A minibinder against a bacterial aldolase

The target was an aldolase from the Rhizobium/Agrobacterium group, with the sequence: MLFFRDKHCQVLLLIETEQGDSSDVPDALIFGGTDPAAVYASWRQKNPSSALPVLFHLSAGLDHDDFAALLARLMALKPDGLVLTDASTAADSQRLDALLRVEEARAGLADGSTPFIALLGGNPSGFFQASAIAASSARLIGLGLDEGAVVTAIQAETPHHAQPVLETCRSLVQLAAASANLPAIIQPFSSENADAEADLVKRGFGALIGNSGKAVEMIRAALPPKSGL

The starting design was a 90-residue minibinder: MEPVTKTAEEVARLLEDNRETLKIVSGNYRDASGRLQMLAATRVEDAETGEFYDLLFEYEVEEPGPATLDQILRHVRAGEASVYVFTAPQ

Modelled complex:
């Protein structure tokens, strides 16, 4: 099961713009876009009392200097975790692990206190290294698939034509996550079909990422009731 | 905390001036080619201005283990380290 700040997280909301949706439906928030820190600051100004776990995108595709500089900025915000996007090798994950050890000390945080998940898709070579990535760090608590990134990378003429590749990617991520006893995570290409969301849950994805308030509402509706009240 | 630019000579001077007080945090990882890397960080004070800086270093090493100041200085002076400098709170 996926946990941030000891909270079981099944529905995550990705916010990539300063005008992104607000919602209390998700279990955690992911801030992305060109400047995730600015997106977060804008969102926090509008949502000062929100207690939801806060995560940030961090792309393995960045130059090493830009990656290190961005991580330093993000860790000053004391996030509940990170989302390593565009992961392609175990070294990407291992470097983040080592940098986090340093940044935790700098921020006065306990060693090992910042977990992360890795998303495959932005660099397709990551699928061929998926099991090595899944086993690469004790801080890595989930392995995920960004379907939109895959569709972009393969340049399929229509989303329908991308489906065979997407099914292969789903299977690879599920197998790699299972091999490391991690939850599999998916950011679906489209969140417009509640039956499709329910199928992903039944197939064994432990968490889903939506990119809008409507998307996370549909995902939540596809899940069984969270509490045994 | 903002990034700043400093020369290798300026960085080496900051490290030397703080030799008796600085504390180093470090970790190792293996890069994609299997080469062992060091990540190390420390906070230093510029005695002339009273400004504090956070310094982060990345360089290749032969063996795992904690970074030492002399090791960091050697790689900085040889131009073999990536160096990141940020302003820090006092």
């Amino acid at each position: 099961m996926l946990f941030f700040r000891d909270k079981h997280c099944q529905v995550l909301l990705l916010i990539e713009t300063e005008q992104g949706d607000s919602s209390d439906v998700p279990d955690a928030l992911i801030f992305g876009g060109t400047d995730p820190a600015a997106v977060y600051a804008s969102w926090r100004q509008k949502n000062p009392s929100s207690a939801l776990p806060v995560l940030f995108h961090l792309s393995a595709g960045l130059d090493h200097d830009d990656f290190a500089a961005l991580l330093a900025r993000l860790m000053a915000l004391k996030p509940d975790g990170l989302v390593l996007t565009d992961a392609s090798t175990a070294a990407d994950s291992q470097r983040l692990d080592a940098l986090l050890r340093v940044e935790e000390a700098r921020a006065g945080l306990a060693d090992g206190s910042t977990p992360f998940i890795a998303l495959l898709g932005g660099n397709p070579s990551g699928f061929f290294q998926a099991s090595a990535i899944a086993a690469s760090s004790a801080r890595l608590i989930g392995l995920g698939l960004d379907e939109g990134a895959v569709v972009t990378a393969i340049q399929a003429e229509t989303p329908h034509h991308a489906q065979p590749v997407l099914e292969t990617c789903r299977s690879l991520v599920q197998l790699a996550a299972a091999s490391a006893n991690l939850p599999a995570i998916i950011q679906p290409f489209s969140s417009e079909n509640a039956d499709a969301e329910a199928d992903l849950v039944k197939r064994g994805f432990g968490a889903l990422i939506g990119n809008s308030g409507k998307a996370v509402e549909m995902i939540r509706a596809a899940l069984p009731p969270k509490s045994g009240l | 905390m903002e990034p700043v630019t400093k020369t290798a000579e300026e960085v080496a001077r900051l490290l030397e001036d703080n030799r008796e007080t600085l504390k180093i945090v470090s970790g190792n990882y293996r890069d994609a080619s299997g080469r062992l890397q060091m990540l190390a960080a420390t906070r230093v004070e510029d005695a002339e201005t009273g400004e504090f800086y956070d310094l982060l270093f990345e360089y290749e090493v032969e063996e795992p283990g904690p970074a030492t100041l002399d090791q960091i200085l050697r790689h900085v002076r040889a131009g073999e380290a990536s160096v990141y400098v940020f302003t820090a709170p006092q």

The site was helical. Target Ala68, Ala69, Ala72, Ala98, Leu99, Val102 and Ala105 offered nonpolar surface among the polar His64, Asp65, Gln94, Arg95, Arg101 and Arg106, and the binder faced them with its β-strands. All structures and outcomes here were computed, and none was verified by measurement.

The first round tested Arg43→Trp on the binder's second strand, where arginine grazed target Arg106. The change produced far weaker predicted binding than the starting design had. Tryptophan lay against target Ala105 and Arg106, so the added contact did not explain the loss.

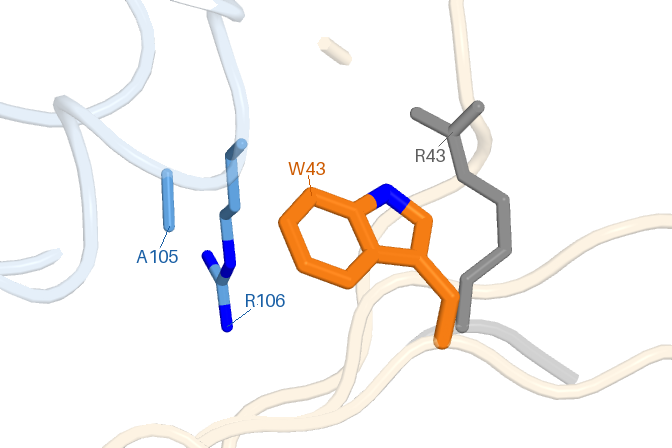
Arg43→Trp beside target Ala105 and Arg106, with the old side chain gray, the new one orange and target residues blue. In every panel, a dashed line is a polar contact in that particular model; some don't hold up in repeat predictions, and the text doesn't count them.

In Arg30→Glu/Asp54→Ser, the original arginine had skimmed target Ala91 and Gln94, and the aspartate had formed a salt bridge with target Arg106. Against the starting design, the variant lost heavily on predicted affinity. No reliable bound arrangement emerged. Removing the charge pair was a plausible cause, though the changes were not separated.

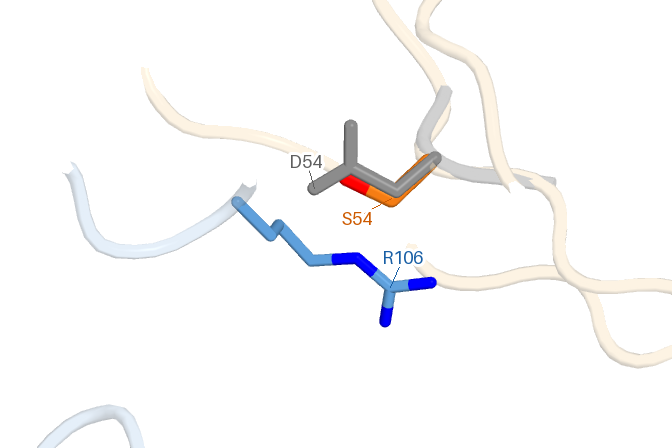
Asp54→Ser, laid onto the earlier pose, with target Arg106.

Leu39→Ile altered a second-strand residue resting on target Ala98 and Leu99. The result was a much tighter binder in the model, and it became the best design so far. Isoleucine kept both contacts and reached target Val102, although binder Tyr29 lost a hydrogen bond to target Arg95. Branching nearer the backbone probably suited both the strand and this nonpolar patch.

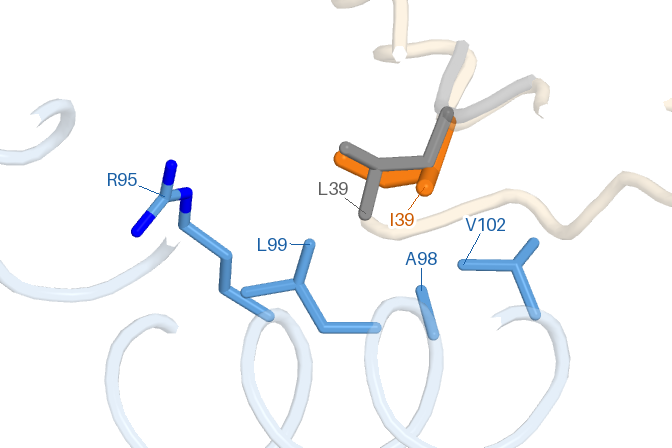
Leu39→Ile with target Arg95, Ala98, Leu99 and Val102.

Thr7→Ala fell in a binder loop, at a position without lasting target contact. It left predicted affinity about as it was and was set aside. Alanine likewise found no partner.

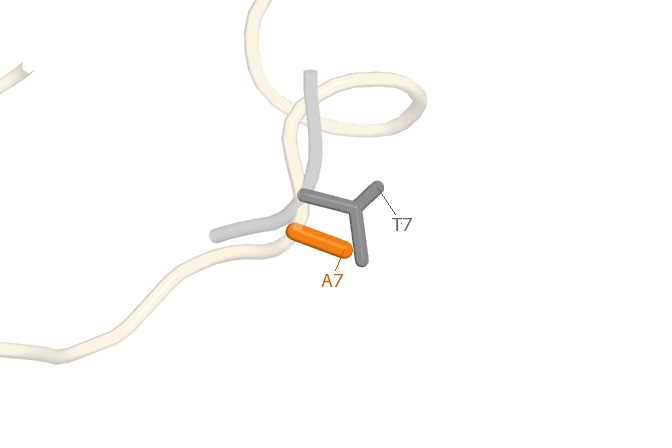
Thr7→Ala, with no target residue near enough to draw.

Tyr84→Trp replaced a fourth-strand ring that touched target Asp65 and Ala68 and hydrogen-bonded to the former. It produced tighter predicted binding and was carried forward. Tryptophan covered target His64, Asp65, Ala68 and Ala69 and bonded to the Asp65 backbone. The small alanines presumably left room for a broader ring that could still donate a hydrogen bond.

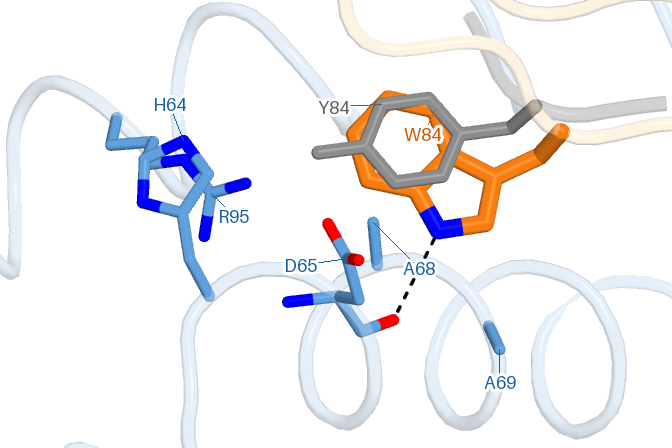
Tyr84→Trp with target His64, Asp65, Ala68, Ala69 and Arg95.

Pro3→Gln/Ala41→Gly changed a loop proline with no regular partner and a strand alanine seated on target Val102. Against the best design so far, the variant won on predicted affinity, and both changes were kept. Gln3 only brushed target Ala69, and Gly41 only brushed Val102. Elsewhere, binder Val25 gained contact with target Arg101, binder Leu56 met Val102, and binder Asp54 regained its bridge to Arg106, while binder Tyr29 and Ile39 drew away from target Ala98 and Val102, respectively. The sheet may have settled differently, but neither change could be credited alone.

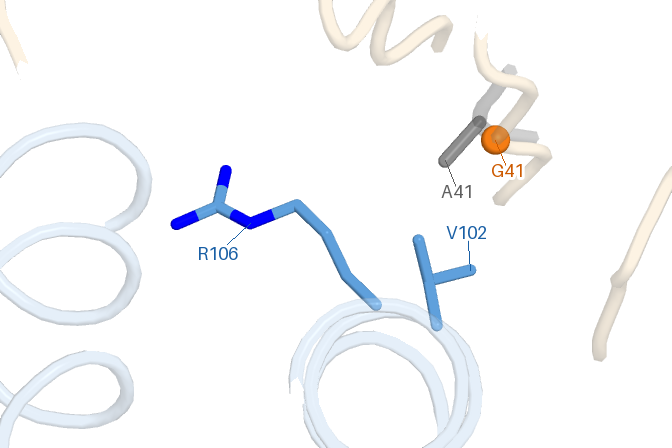
Ala41→Gly with target Val102 and Arg106.

Gln3→Met revisited the loop residue that brushed target Ala69. The resulting binder was predicted to be about as tight as the best design so far, and glutamine stayed. Methionine sat more fully on Ala69, but binder Glu58 lost a hydrogen bond to target His64, perhaps offsetting the gain.

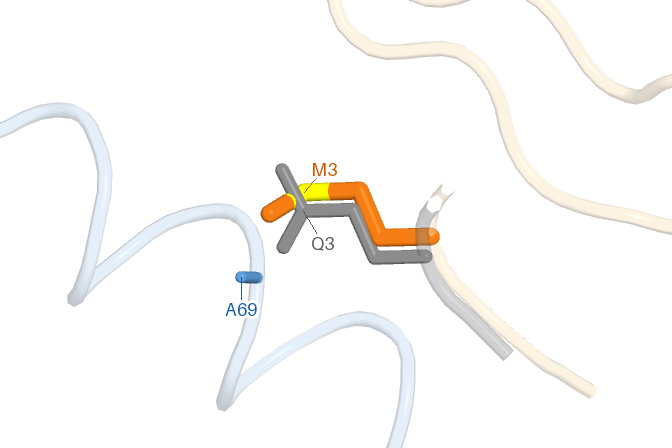
Gln3→Met with target Ala69.

Leu56→Lys/Glu58→Asp altered the third strand. The leucine had lain on target Leu99 and Val102, while the glutamate had hydrogen-bonded to target His64 and paired with Arg95. The changes sharply weakened predicted affinity, and the binder could not be placed with confidence. A charge on the nonpolar patch was a likely cause, though the shorter acid may also have contributed.

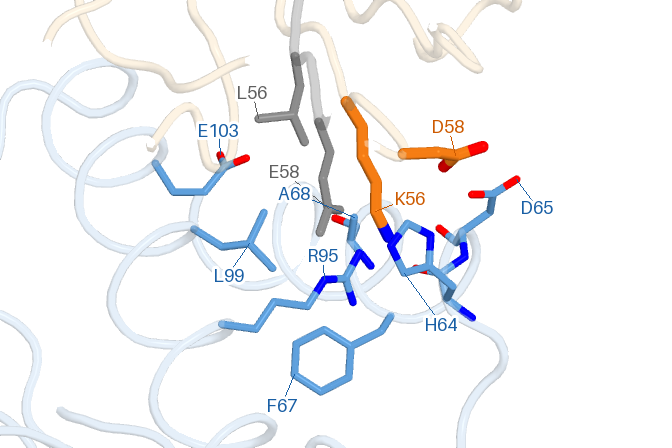
Leu56→Lys/Glu58→Asp, laid onto the earlier pose, with target His64, Asp65, Phe67, Ala68, Arg95, Leu99 and Glu103.

Thr5→Glu/Val25→Ile involved a loop threonine without stable contact and a first-strand valine touching target Arg101, Val102 and Ala105. The pair produced essentially unaltered binding in the model and was not kept. Glutamate remained unengaged and isoleucine met the same residues, so its extra carbon apparently added little.

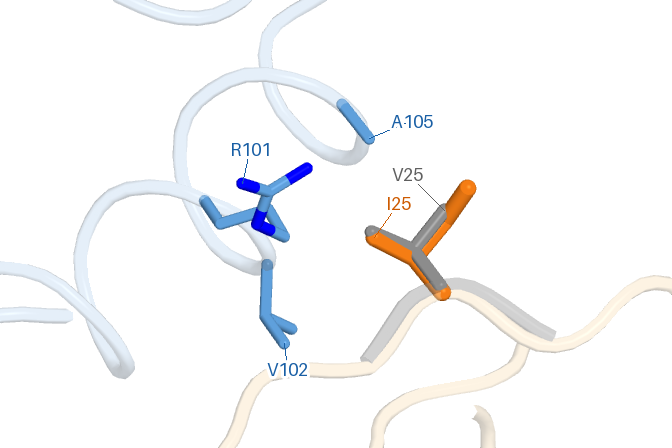
Val25→Ile with target Arg101, Val102 and Ala105.

The next round tested Arg30→Trp, where arginine skimmed target Ala91 and Gln94. The variant tied on predicted affinity with the best design so far, which stood. Despite its size, tryptophan made the same glancing contacts.

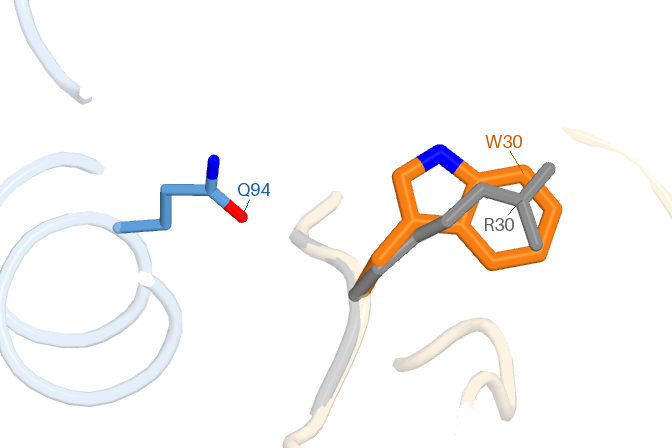
Arg30→Trp with target Gln94.

Arg30→Phe put a smaller ring in place of that lightly engaged arginine. This binder was modelled as about equally tight, and arginine remained. Phenylalanine also just reached target Ala91 and Gln94, suggesting a position too peripheral to bury a ring.

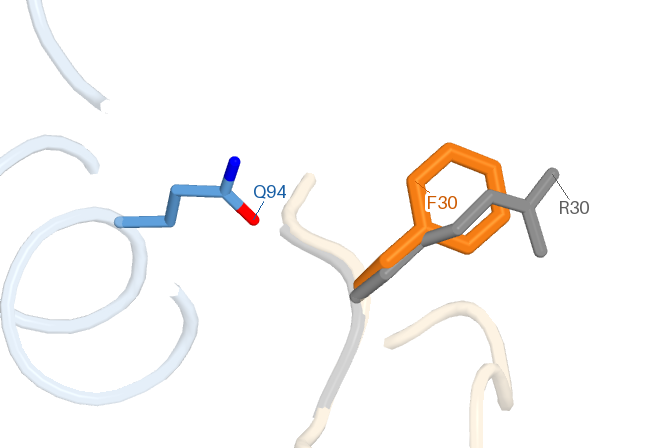
Arg30→Phe with target Gln94.

Gly41→Ile/Asp54→Gln replaced the glycine near target Val102 and the aspartate paired with target Arg106. It greatly weakened predicted affinity. Isoleucine only grazed target Val102, Ala105 and Arg106, while glutamine bonded to the Ala105 backbone. Binder Met1 moved from target Ala72 to Arg106, binder Tyr29 reached target His64, and binder Val25 and Leu56 left target Val102 and Leu99, respectively. Added bulk, the missing salt bridge or both had probably displaced the sheet.

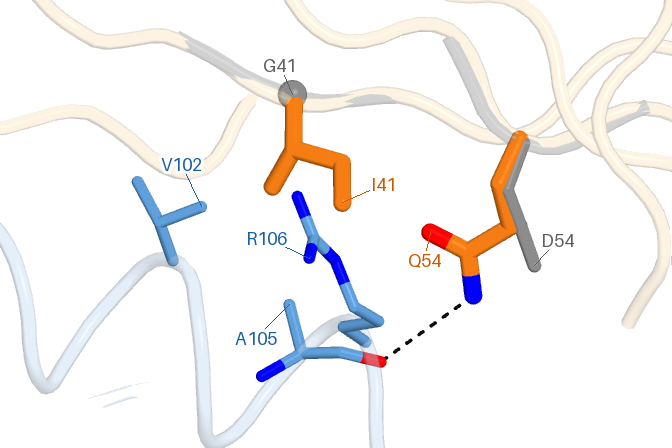
Gly41→Ile/Asp54→Gln, with the old binder laid onto the new pose, beside target Val102, Ala105 and Arg106.

In Val25→Gln/Ser26→Trp, the valine had rested on target Arg101, Val102 and Ala105, and the serine had lightly met Arg101. The changes produced about the same predicted binding and were dropped. Glutamine retained Val102 and Ala105, tryptophan skimmed Arg101 and Val102, and the backbone of binder Leu55 gained a hydrogen bond to target Arg106. Small gains and losses may have cancelled.

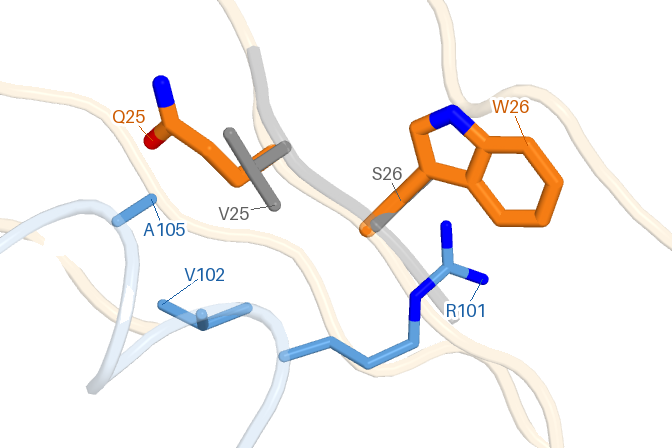
Val25→Gln/Ser26→Trp with target Arg101, Val102 and Ala105.

Glu58→Ser removed the acid that engaged target His64 and Arg95. Against the best design so far, the variant tied on computed affinity, and glutamate stayed. Serine gave up the salt bridge but still touched and hydrogen-bonded to His64. Binder Ile39 regained target Val102, while binder Phe86 lost target Ala69. This charge pair therefore seemed dispensable.

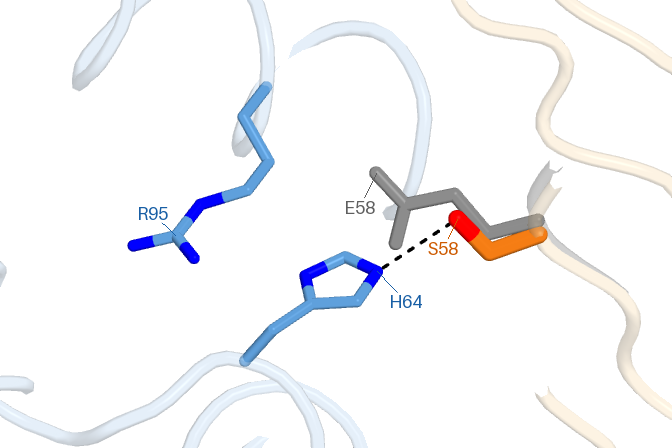
Glu58→Ser with target His64 and Arg95.

Tyr29→Lys/Ser82→Ala replaced a first-strand ring lying on target Gln94 and Arg95 and a serine at the fringe of target His64 and Asp65. The result was a far looser binder by prediction, with no dependable placement. Exchanging a flat ring for a positive charge beside Arg95 was the likelier cause, although the pairing left this unproven.

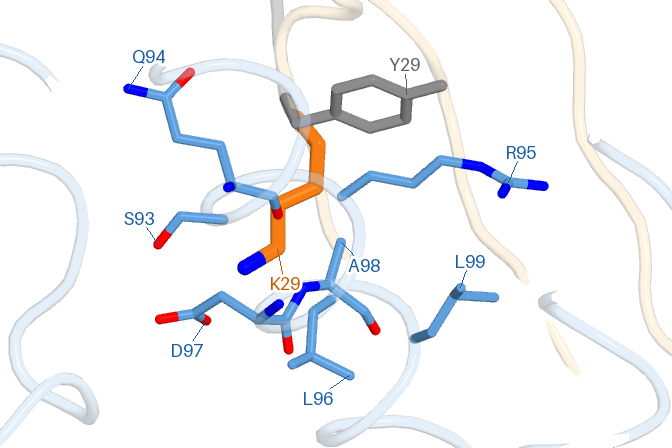
Tyr29→Lys, laid onto the earlier pose, with target Ser93 through Leu99.

Arg30→Gln removed the binder charge that skirted target Ala91 and Gln94. It left expected affinity much as it was and was not adopted. Glutamine made the same faint contacts, and a backbone hydrogen bond from binder Ser26 to target Arg101 brought no evident benefit.

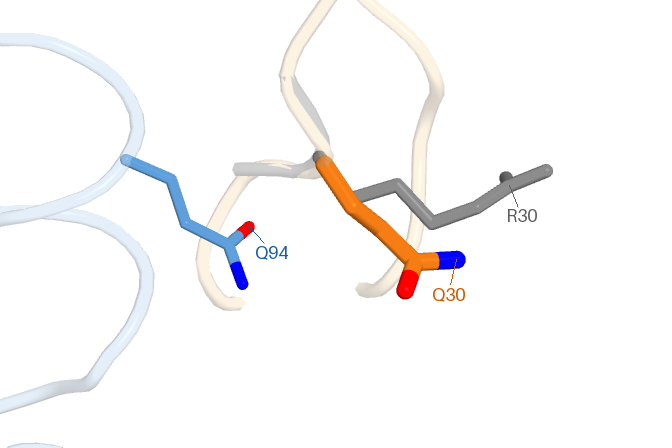
Arg30→Gln with target Gln94.

Tyr29→Leu changed only the ring lying on target Gln94 and Arg95. It produced far weaker predicted binding, and no trustworthy complex formed in the model. Nonpolar character alone seemed insufficient, and the position probably needed tyrosine's flat face or reach.

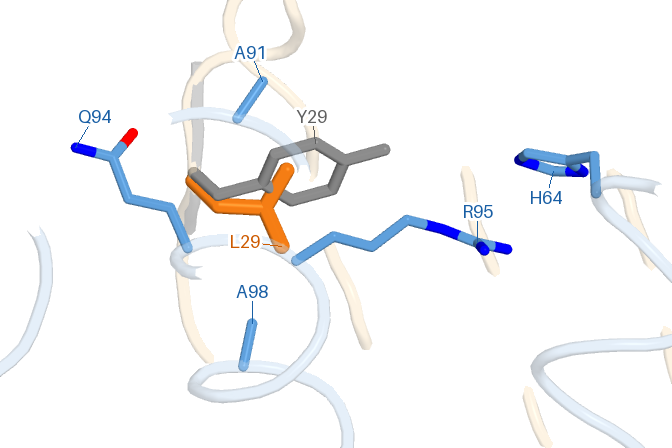
Tyr29→Leu, laid onto the earlier pose, with target His64, Ala91, Gln94, Arg95 and Ala98.

The best design overall carried Pro3→Gln/Leu39→Ile/Ala41→Gly/Tyr84→Trp. Its interface was modelled confidently, and it was predicted to bind far better than the start. Its sequence was: MEQVTKTAEEVARLLEDNRETLKIVSGNYRDASGRLQMIAGTRVEDAETGEFYDLLFEYEVEEPGPATLDQILRHVRAGEASVWVFTAPQ

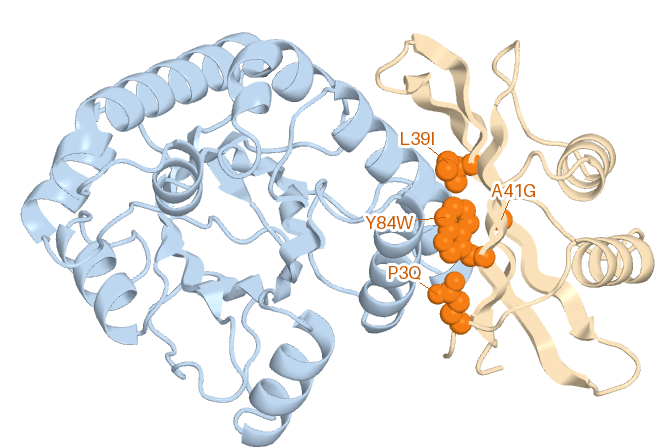
The final complex, with the target pale blue, the binder pale orange and the changed side chains as orange spheres.

For this target, the predictions favored a sheet with aliphatic side chains at binder positions 39 and 56, covering target Ala98, Leu99 and Val102, and isoleucine rather than leucine at 39. They favored aromatic rings alongside, with binder Tyr29 on target Gln94 and Arg95 and binder Trp84 on target His64, Asp65 and Ala68. Binder Phe86 and Met1 covered target Ala72 but were never varied. An acid at binder position 54 facing target Arg106 and a very small residue at 41 were also preferred, on the evidence of paired changes only.

Binder positions 5, 7, 25, 26 and 30 accepted substitutions without predicted gain, as did position 3 with methionine and 58 with serine. The predictions disfavored losing the ring at 29 or placing tryptophan at 43 and, less certainly, a charge at 56, bulk at 41 or removal of the acid at 54.